Substitutions in an antibody Fv modelled against a DUF3906 domain-containing protein

The target was a DUF3906 domain-containing protein from Bacillota.

Target sequence: MQWQEVRSIYPDQYVLLEILDSHTEDNIQFVDEVALVRAIQDPDEATKELLKCKNNNIVYHTGQEKISIELRKKPLYRSR

Starting Fv, numbered sequentially along each chain: VH: QVQLQQSGAELVRPGTSVKVSCKASGYTFTRYSIEWIKQRPGQGLEWIGVIDPADDSTNYNEKFRVKATLTADKSSSTAYMQLSSLTSDDSAVYFCARRDYAYWGQGTLVTVSA VL: DIVMTQAAPSVPVTPGESVSISCRSSKSLEDLFGLIWLFWFLQRPGQSPQVLIYRATNRHSGVPDRFSGSGSGTAFTLRISRVEAEDVGVYYCMQSLTLPRTFGSGTRLEIK

Folding the sequences together gives this model.
């Protein structure tokens, strides 16, 4: 599903997502399609979930218009 | 027209228990946690705890961990708070609120009188 | 627990004037995502609290634009311009960054 669709269903909330499609420009990953895993109502819980994320999972707030992730040099770059 | 409708005022004896209800309507009940807040007459607000109706998970303010028990009934879209071993310190207005705080119940006055 | 401090228990105001209500937190209310988890509520006599400002600066739907929130870190301000008689009540700040949620002690707005 598209990010804007997630934002309309769960306004002003943290969500746990799986990235399904993305593209990279100038060391920034722009997320094009996602699967909604679940909504997260509490910022402490969102932080805990982010720290557990592996593979293509991310936590993001639906108040943000776009999902953009700055890609870092080693060692902070995540493996798939 | 989101609404949280609370049960009516309670006049109870010390040492007894009381159960306050908070019936939700106008939204999908399992999408938002319900929080409970205490206010003594002429006093400020104290947070009691939260329940997530989706999985019945709870978190309590340590001050209320033994005093309050939070439950939810998905079939009636109703959250409950039970207060046990009542004393005069428990006399207050109790509010339920949706986790986003955009909607509050009208309050339930609990009076504990010997 | 995060302590929320509203140093002024009351603030007198003449209708039509502006007023500011201050709130401080014992630690930063900013999360890892840069969002600030501070709320402002108004409780009018005999009523439930109603949200005015969420996440420090955002007016809730239906709240007049004469209410504005500002601040960051540990210091926050609610500004009310052109105060009206219907603005009378107790104003509370609250943090929702961590559990337990904690409220300031309230600031009563009084028309003089």
């Amino acid at each position: 599903m598209q990010w804007q669709e997630v934002r309309s269903i769960y306004p002003d909330q943290y969500v746990l997502l799986e990235i399904l499609d993305s593209h990279t420009e100038d060391n920034i990953q722009f997320v094009d399609e996602v699967a909604l895993v679940r909504a997260i109502q509490d910022p402490d819980e969102a932080t805990k979930e982010l720290l557990k994320c592996k593979n293509n999972n991310i936590v993001y707030h639906t108040g943000q218009e776009k999902i953009s992730i700055e890609l870092r040099k080693k060692p902070l770059y995540r493996s798939r | 027209q989101v609404q949280l409708q609370q049960s009516g005022a309670e006049l109870v004896r010390p040492g007894t228990s009381v159960k306050v209800s908070c019936k939700a309507s106008g939204y999908t009940f399992t999408r938002y946690s319900i929080e409970w807040i205490k206010q003594r007459p002429g006093q400020g607000l104290e947070w009691i705890g939260v329940i997530d109706p989706a999985d019945d998970s709870t978190n309590y303010n340590e001050k209320f961990r033994v005093k309050a028990t939070l439950t939810a009934d998905k079939s009636s879209s109703t959250a409950y708070m039970q207060l046990s071993s009542l004393t005069s310190d428990d006399s207050a207005v109790y509010f339920c609120a949706r986790r986003d705080y955009a909607y509050w119940g009208q309050g339930t006055l609990v009076t504990v009188s010997a | 627990d995060i302590v929320m401090t509203q140093a002024a228990p009351s603030v007198p105001v003449t209708p039509g004037e502006s007023v500011s209500i201050s709130c401080r937190s014992s630690k930063s209310l900013e999360d890892l995502f840069g969002l600030i988890w501070l709320f402002w509520f108004l409780q009018r006599p005999g009523q439930s609290p109603q949200v005015l400002i969420y996440r420090a600066t955002n007016r809730h739907s239906g709240v007049p634009d004469r209410f504005s929130g500002s601040g960051s870190g540990t210091a926050f301000t609610l500004r009310i311009s052109r105060v009206e008689a219907e603005d009378v009540g107790v104003y509370y700040c609250m943090q929702s960054l961590t559990l337990p949620r904690t409220f300031g002690s309230g600031t009563r707005l009084e028309i003089k």

All structures and binding effects described here were computational predictions, not experimental measurements.

Step 1. As a variant of the starting design, which served as the first template, heavy-chain p.Arg31His was predicted to be a weaker binder. In CDR-H1, Arg31 had packed against Tyr10, a loop residue of the target. Histidine is shorter and usually uncharged, so it may have been a poorer partner for that ring. The variant could not be placed on the target with confidence, however, which left its contacts unknown. The template was retained.

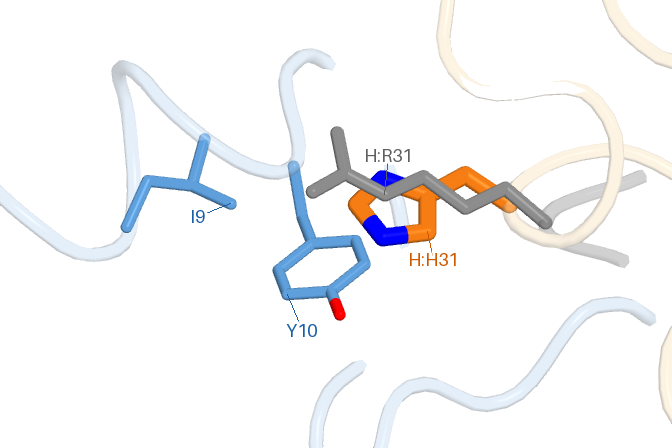
Heavy-chain p.Arg31His near target Ile9 and Tyr10, with the old side chain in gray, the new one in orange and target residues in blue. The close-ups each come from a single predicted structure, whose polar contacts are dashed; the discussion ignores those that don't recur across predictions.

Step 2. For light-chain p.Arg55Leu, the predicted consequence for complex formation was a loss. Arg55, in CDR-L2, had formed a salt bridge with target Asp12. Leucine offers a carboxylate neither charge nor hydrogen bonds, and losing that pairing may have mattered in the starting design. No reliable model of the complex emerged to test this idea, and the substitution was dropped.

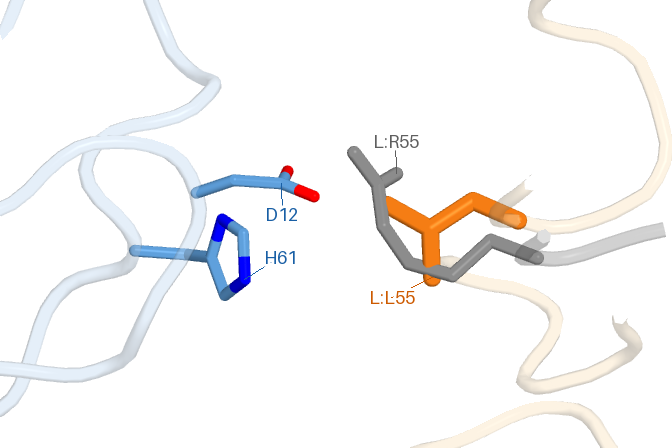
Light-chain p.Arg55Leu with target Asp12 and His61.

Step 3. In the presence of light-chain p.Leu97Asp, modelled binding appeared diminished. Leu97, in CDR-L3, had rested on target Pro43, a helix residue flanked by Asp42 and Asp44. Aspartate plausibly gave up that nonpolar contact while bringing negative charge to an already acidic patch. The variant's position on the target was too uncertain to confirm this, and leucine stayed.

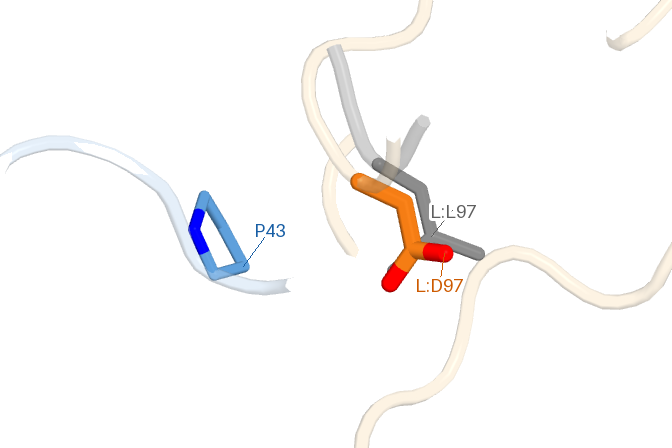
Light-chain p.Leu97Asp with target Pro43.

Step 4. The variant combining heavy-chain p.Val50Leu and light-chain p.Leu99Gly was predicted to be a stronger binder than the template. In CDR-H2, Val50 had made no consistent contact, whereas the longer Leu50 reached target Gln41. In CDR-L3, Leu99 had only grazed target Asp44, whereas Gly99 formed a hydrogen bond from its backbone to target Asp42. Glycine's small size and flexibility may have let the loop approach more closely.

The heavy chain also rearranged its contacts. Arg31 gained packing on target Ile9, Tyr32 met target Pro11, and Asp52 formed a hydrogen bond to target Gln41. Meanwhile, Ser33 lost its backbone hydrogen bond to that glutamine, and Arg99 lost its hydrogen bond and packing there. Neither substitution was tried alone, so the credit could not be divided. Both entered the template.

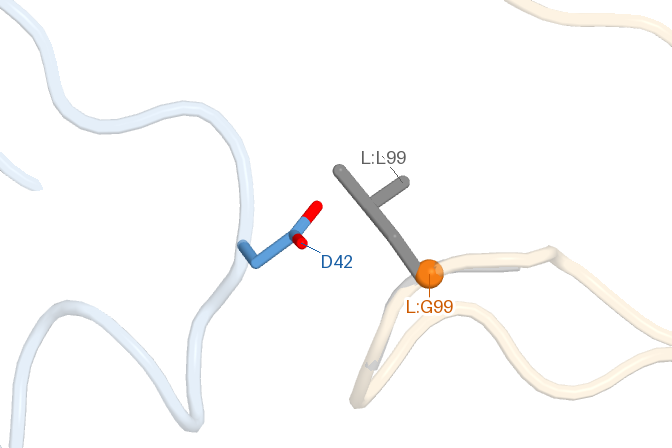
Light-chain p.Leu99Gly with target Asp42, the old binder being superimposed on the new pose.

Step 5. With heavy-chain p.Asp52Glu, the computed effect on complex formation was a loss. Asp52, in CDR-H2, had been hydrogen-bonded to target Gln41. Glutamate, longer by a methylene, merely packed against Gln41 and brought its negative charge close to target Glu45. The hydrogen bond from heavy-chain Ser33 to Gln41 also disappeared, as did the backbone pairing of light-chain Leu97 with target Asp44. The site seemed to depend on the length of the acid as well as its chemistry, and Asp52 was kept.

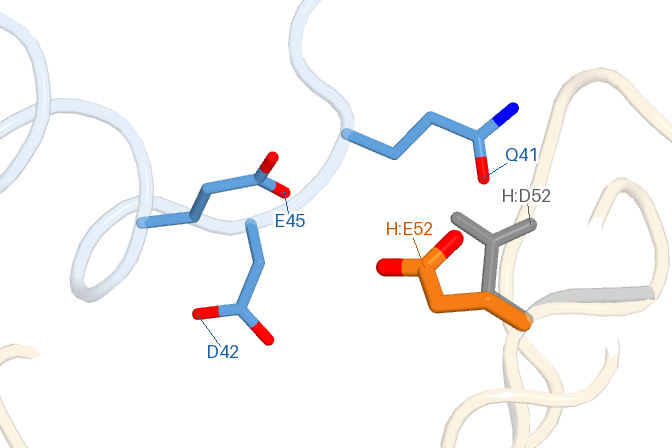
Heavy-chain p.Asp52Glu with target Gln41, Asp42 and Glu45, the old binder being superimposed on the new pose.

Step 6. In the presence of light-chain p.Leu97Lys, predicted binding appeared essentially unaffected. In this template, Leu97 packed on target Pro43 and Asp44 and formed a backbone-to-backbone hydrogen bond with Asp44. Lysine preserved the Asp44 contacts and added a salt bridge to that residue, but no longer packed on Pro43. The gain and the loss may have cancelled. Together with step 3, this suggested that the position tolerated positive charge better than negative charge. The template was unchanged.

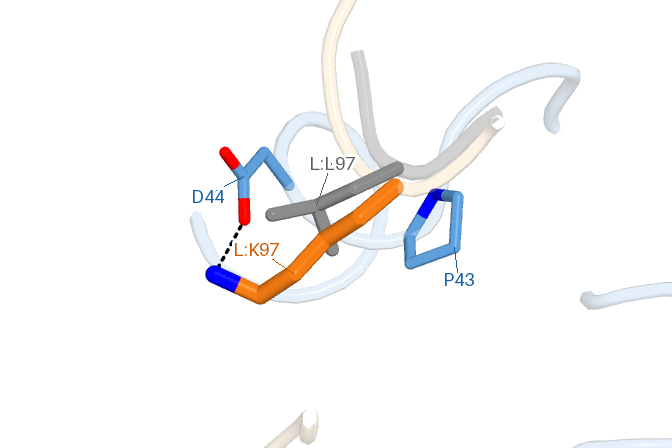
Light-chain p.Leu97Lys with target Pro43 and Asp44.

Step 7. As a variant of the template, light-chain p.Thr98Ala was predicted to bind more strongly. Thr98, in CDR-L3, had packed on target Asp44 and formed a hydrogen bond with it, while alanine only brushed Asp42 and Asp44. These contacts did not explain the improvement. One possibility was that the branched threonine had constrained the loop by more than its hydrogen bond repaid. Ala98 was carried forward.

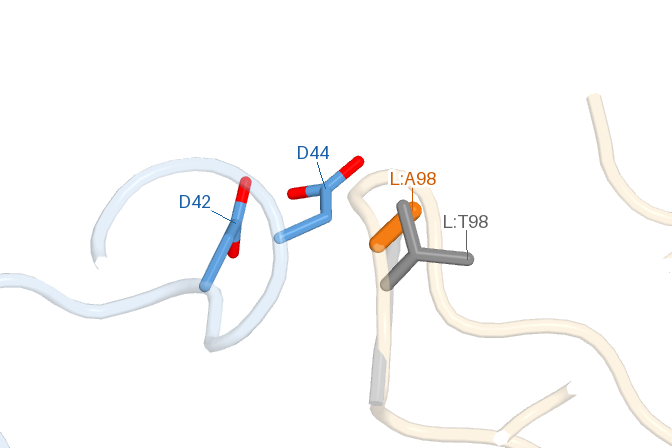
Light-chain p.Thr98Ala with target Asp42 and Asp44.

Step 8. The predicted consequence of light-chain p.Arg101His was a loss in complex formation. From CDR-L3, Arg101 had formed a salt bridge with target Asp42 and a hydrogen bond to the backbone of target Gln41. Histidine managed only a hydrogen bond to Asp42. Elsewhere, light-chain Asp31 and Ala98 gained packing on target Pro43 and Asp44, respectively, but light-chain Trp37 left target Tyr14 and heavy-chain Asp52 lost its hydrogen bond to target Tyr10. Arginine's reach and positive charge probably let it hold adjacent loop residues together in a way histidine could not. Arg101 remained.

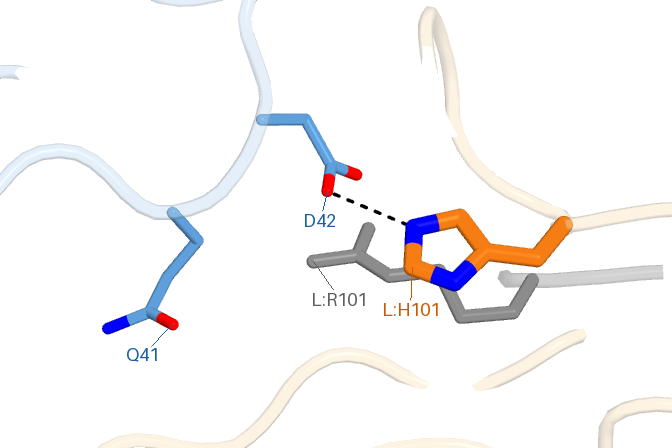
Light-chain p.Arg101His with target Gln41 and Asp42.

Step 9. When heavy-chain p.Arg31His was introduced into the current template, modelled binding appeared unaffected. Arg31 now packed on target Ser8, Ile9 and Pro11 and formed a hydrogen bond to the Ser8 backbone. Histidine kept that bond and the Ile9 contact but gave up the other packing. Heavy-chain Asp52 lost its hydrogen bond to target Tyr10, and light-chain Arg55 lost its salt bridge with target Asp12. The contrast with step 1 suggested that a substitution's cost depended on the surrounding interface, which may by now have been better able to absorb it. Histidine was not adopted.

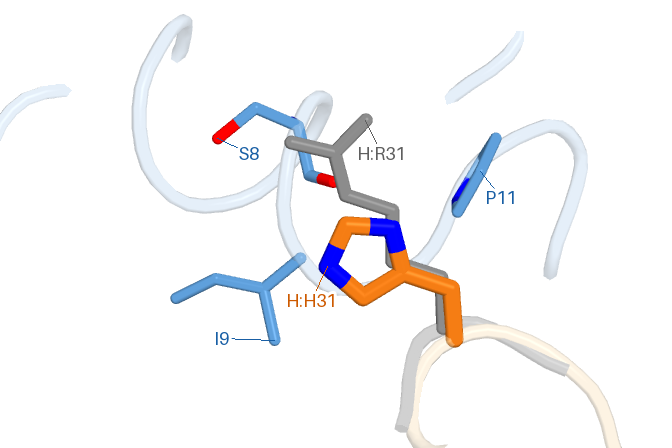
Heavy-chain p.Arg31His with target Ser8, Ile9 and Pro11.

Step 10. The variant carrying heavy-chain p.Arg31Phe and light-chain p.Leu97Trp was predicted to be a weaker binder. Phe31 packed on target Ser8 and Ile9 but lacked arginine's Pro11 contact and its hydrogen bond to the Ser8 backbone. Trp97 reproduced leucine's contacts with target Pro43 and Asp44, including the backbone pairing. Light-chain Leu35 and Ala98 gained packing on target His61 and Asp44, respectively. The missing Ser8 bond, which histidine had preserved, was a plausible cause, but the bulk of tryptophan could not be excluded. Both substitutions were discarded.

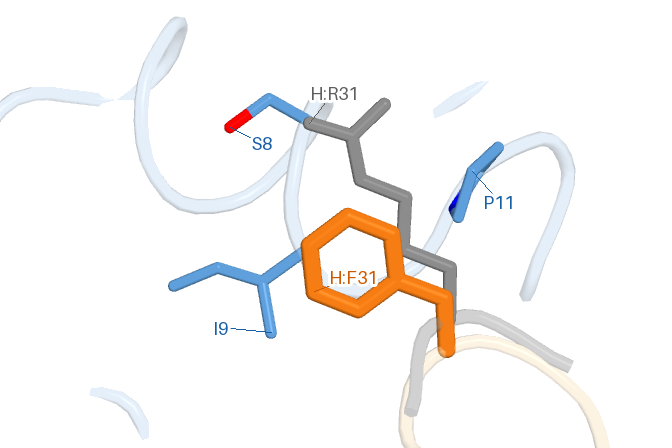
Heavy-chain p.Arg31Phe with target Ser8, Ile9 and Pro11.

Step 11. For heavy-chain p.Tyr32Ile, the computed effect on complex formation was a large loss. Tyr32, in CDR-H1, had packed on target Pro11, while isoleucine found no stable contact with the target. Heavy-chain Asp52 also lost its hydrogen bond to target Tyr10. Aromatic faces pack well against proline rings, and a shorter, branched side chain apparently could not replace that surface despite being hydrophobic. Tyr32 was kept.

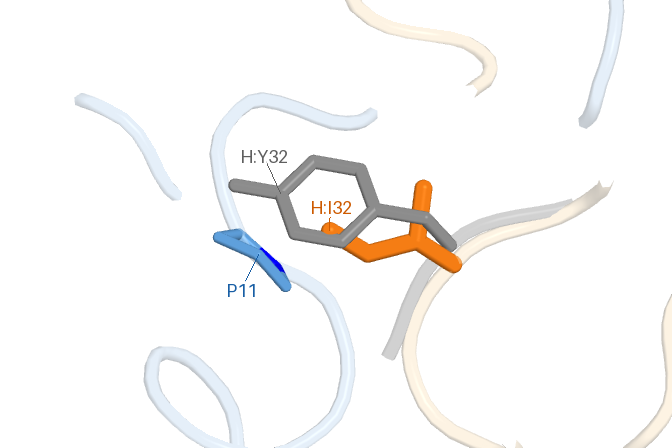
Heavy-chain p.Tyr32Ile with target Pro11.

Step 12. In the presence of light-chain p.Leu35Phe, predicted binding appeared enhanced. Leu35, in CDR-L1, made only marginal contact with target Tyr14 in this template. Phenylalanine packed on target His61, and its broader ring probably suited the aromatic surface presented by these strand residues. The improvement came even though light-chain Arg55 lost its salt bridge with target Asp12, so that pairing seemed dispensable in this background. Phe35 joined the template.

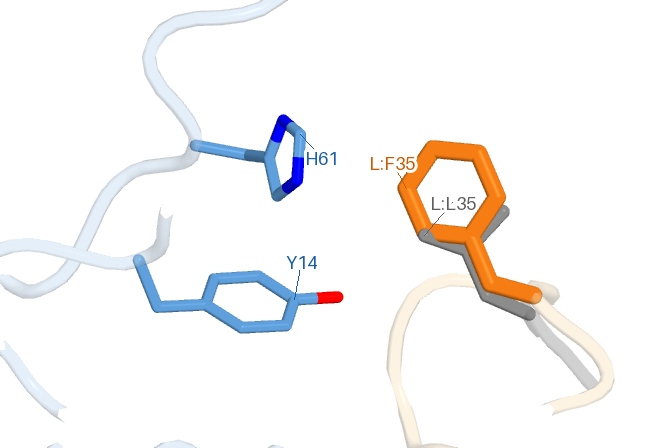
Light-chain p.Leu35Phe with target Tyr14 and His61.

Step 13. As a variant of the template, heavy-chain p.Ala54Tyr was predicted to be a stronger binder. Ala54, in CDR-H2, had packed only on target Tyr10. Tyrosine maintained that contact and extended it to Ile9, in the adjoining helix. The larger side chain likely covered nonpolar surface that a methyl group could not reach. The substitution was carried forward.

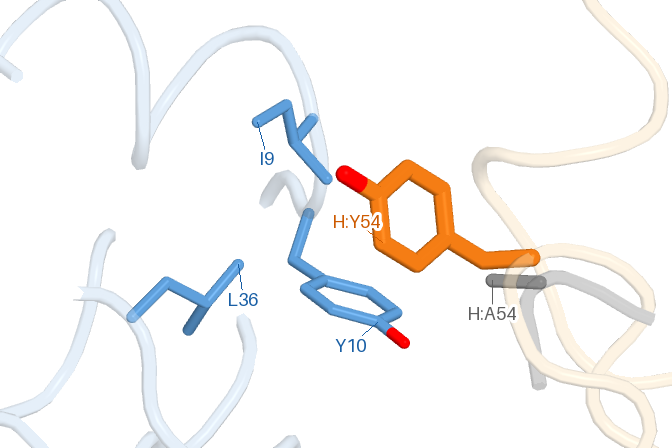
Heavy-chain p.Ala54Tyr with target Ile9, Tyr10 and Leu36.

Step 14. With heavy-chain p.Ser33Ile, the predicted consequence for complex formation was a loss. Ser33, in CDR-H1, had formed a hydrogen bond with target Gln41, whereas isoleucine made only glancing contact with Gln13 and Gln41. Heavy-chain Ser57 gained a hydrogen bond to Gln41, but heavy-chain Asp52 lost its own, and heavy-chain Arg99 lost its bonds to target Gln13 and the Pro11 backbone. A bulky nonpolar group seemed to have disrupted a closely fitted polar network. Ser33 stayed.

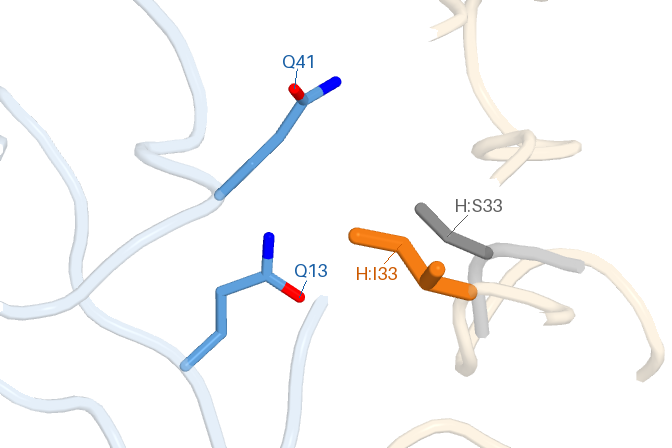
Heavy-chain p.Ser33Ile with target Gln13 and Gln41.

Step 15. In the presence of light-chain p.Ser96Tyr, modelled binding appeared unaffected. Ser96, in CDR-L3, had scarcely reached target Pro43, and tyrosine packed against it. The contacts did not show why this brought no benefit, although light-chain Trp37 and Leu97 may already have covered the proline well enough. The template was retained.

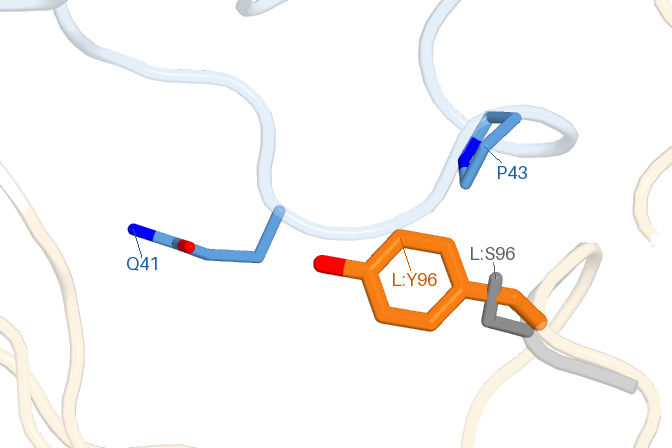
Light-chain p.Ser96Tyr with target Gln41 and Pro43.

The best design overall was the template produced in step 13. It carried heavy-chain p.Val50Leu and p.Ala54Tyr together with light-chain p.Leu35Phe, p.Thr98Ala and p.Leu99Gly. It was predicted to bind far better than the starting design, and its interface was modelled with confidence.

Final Fv sequence: VH: QVQLQQSGAELVRPGTSVKVSCKASGYTFTRYSIEWIKQRPGQGLEWIGLIDPYDDSTNYNEKFRVKATLTADKSSSTAYMQLSSLTSDDSAVYFCARRDYAYWGQGTLVTVSA VL: DIVMTQAAPSVPVTPGESVSISCRSSKSLEDLFGFIWLFWFLQRPGQSPQVLIYRATNRHSGVPDRFSGSGSGTAFTLRISRVEAEDVGVYYCMQSLAGPRTFGSGTRLEIK

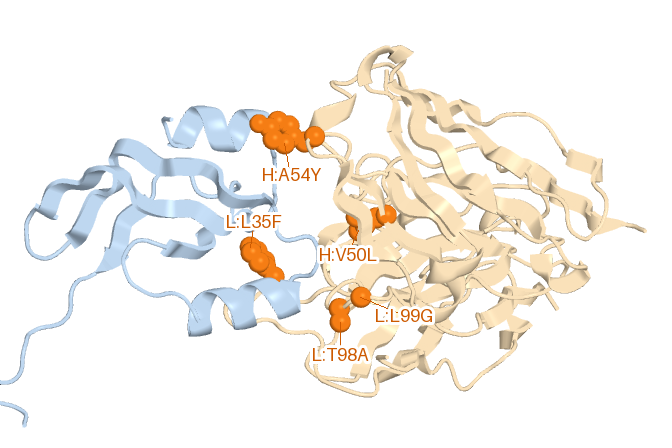
The whole final complex, with the target in pale blue, the binder in pale orange and side chains that differ from the start as orange spheres.

The predictions favored aromatic packing on the target's Ile9 to Pro11 stretch, supplied by heavy-chain Tyr54 and Tyr32, with a hydrogen-bond donor at heavy-chain position 31 for the Ser8 backbone. Around target Gln41, they favored short polar side chains at heavy-chain Ser33 and Asp52, with heavy-chain Leu50 packing alongside. Heavy-chain Arg99 added hydrogen bonds to target Gln13 and the preceding backbone.

On the light chain, the predictions favored a long, positive Arg101 for target Asp42, small residues at positions 98 and 99, and leucine or lysine at position 97. An aromatic residue was also preferred at light-chain position 35, which lay on target Tyr14 in the final model. Light-chain Asp31, Leu32, Phe33 and Trp37 completed the contacts with Tyr14 and the helix from Pro43 to Leu50, but they were never varied.

The clearest change to avoid was replacing the ring of heavy-chain Tyr32 with isoleucine. The predictions also disfavored negative charge at light-chain position 97, histidine in place of light-chain Arg101, a longer acid at heavy-chain position 52 and nonpolar bulk at heavy-chain position 33. Leucine in place of light-chain Arg55 was disfavored in the starting design, although the final model did without that arginine's salt bridge.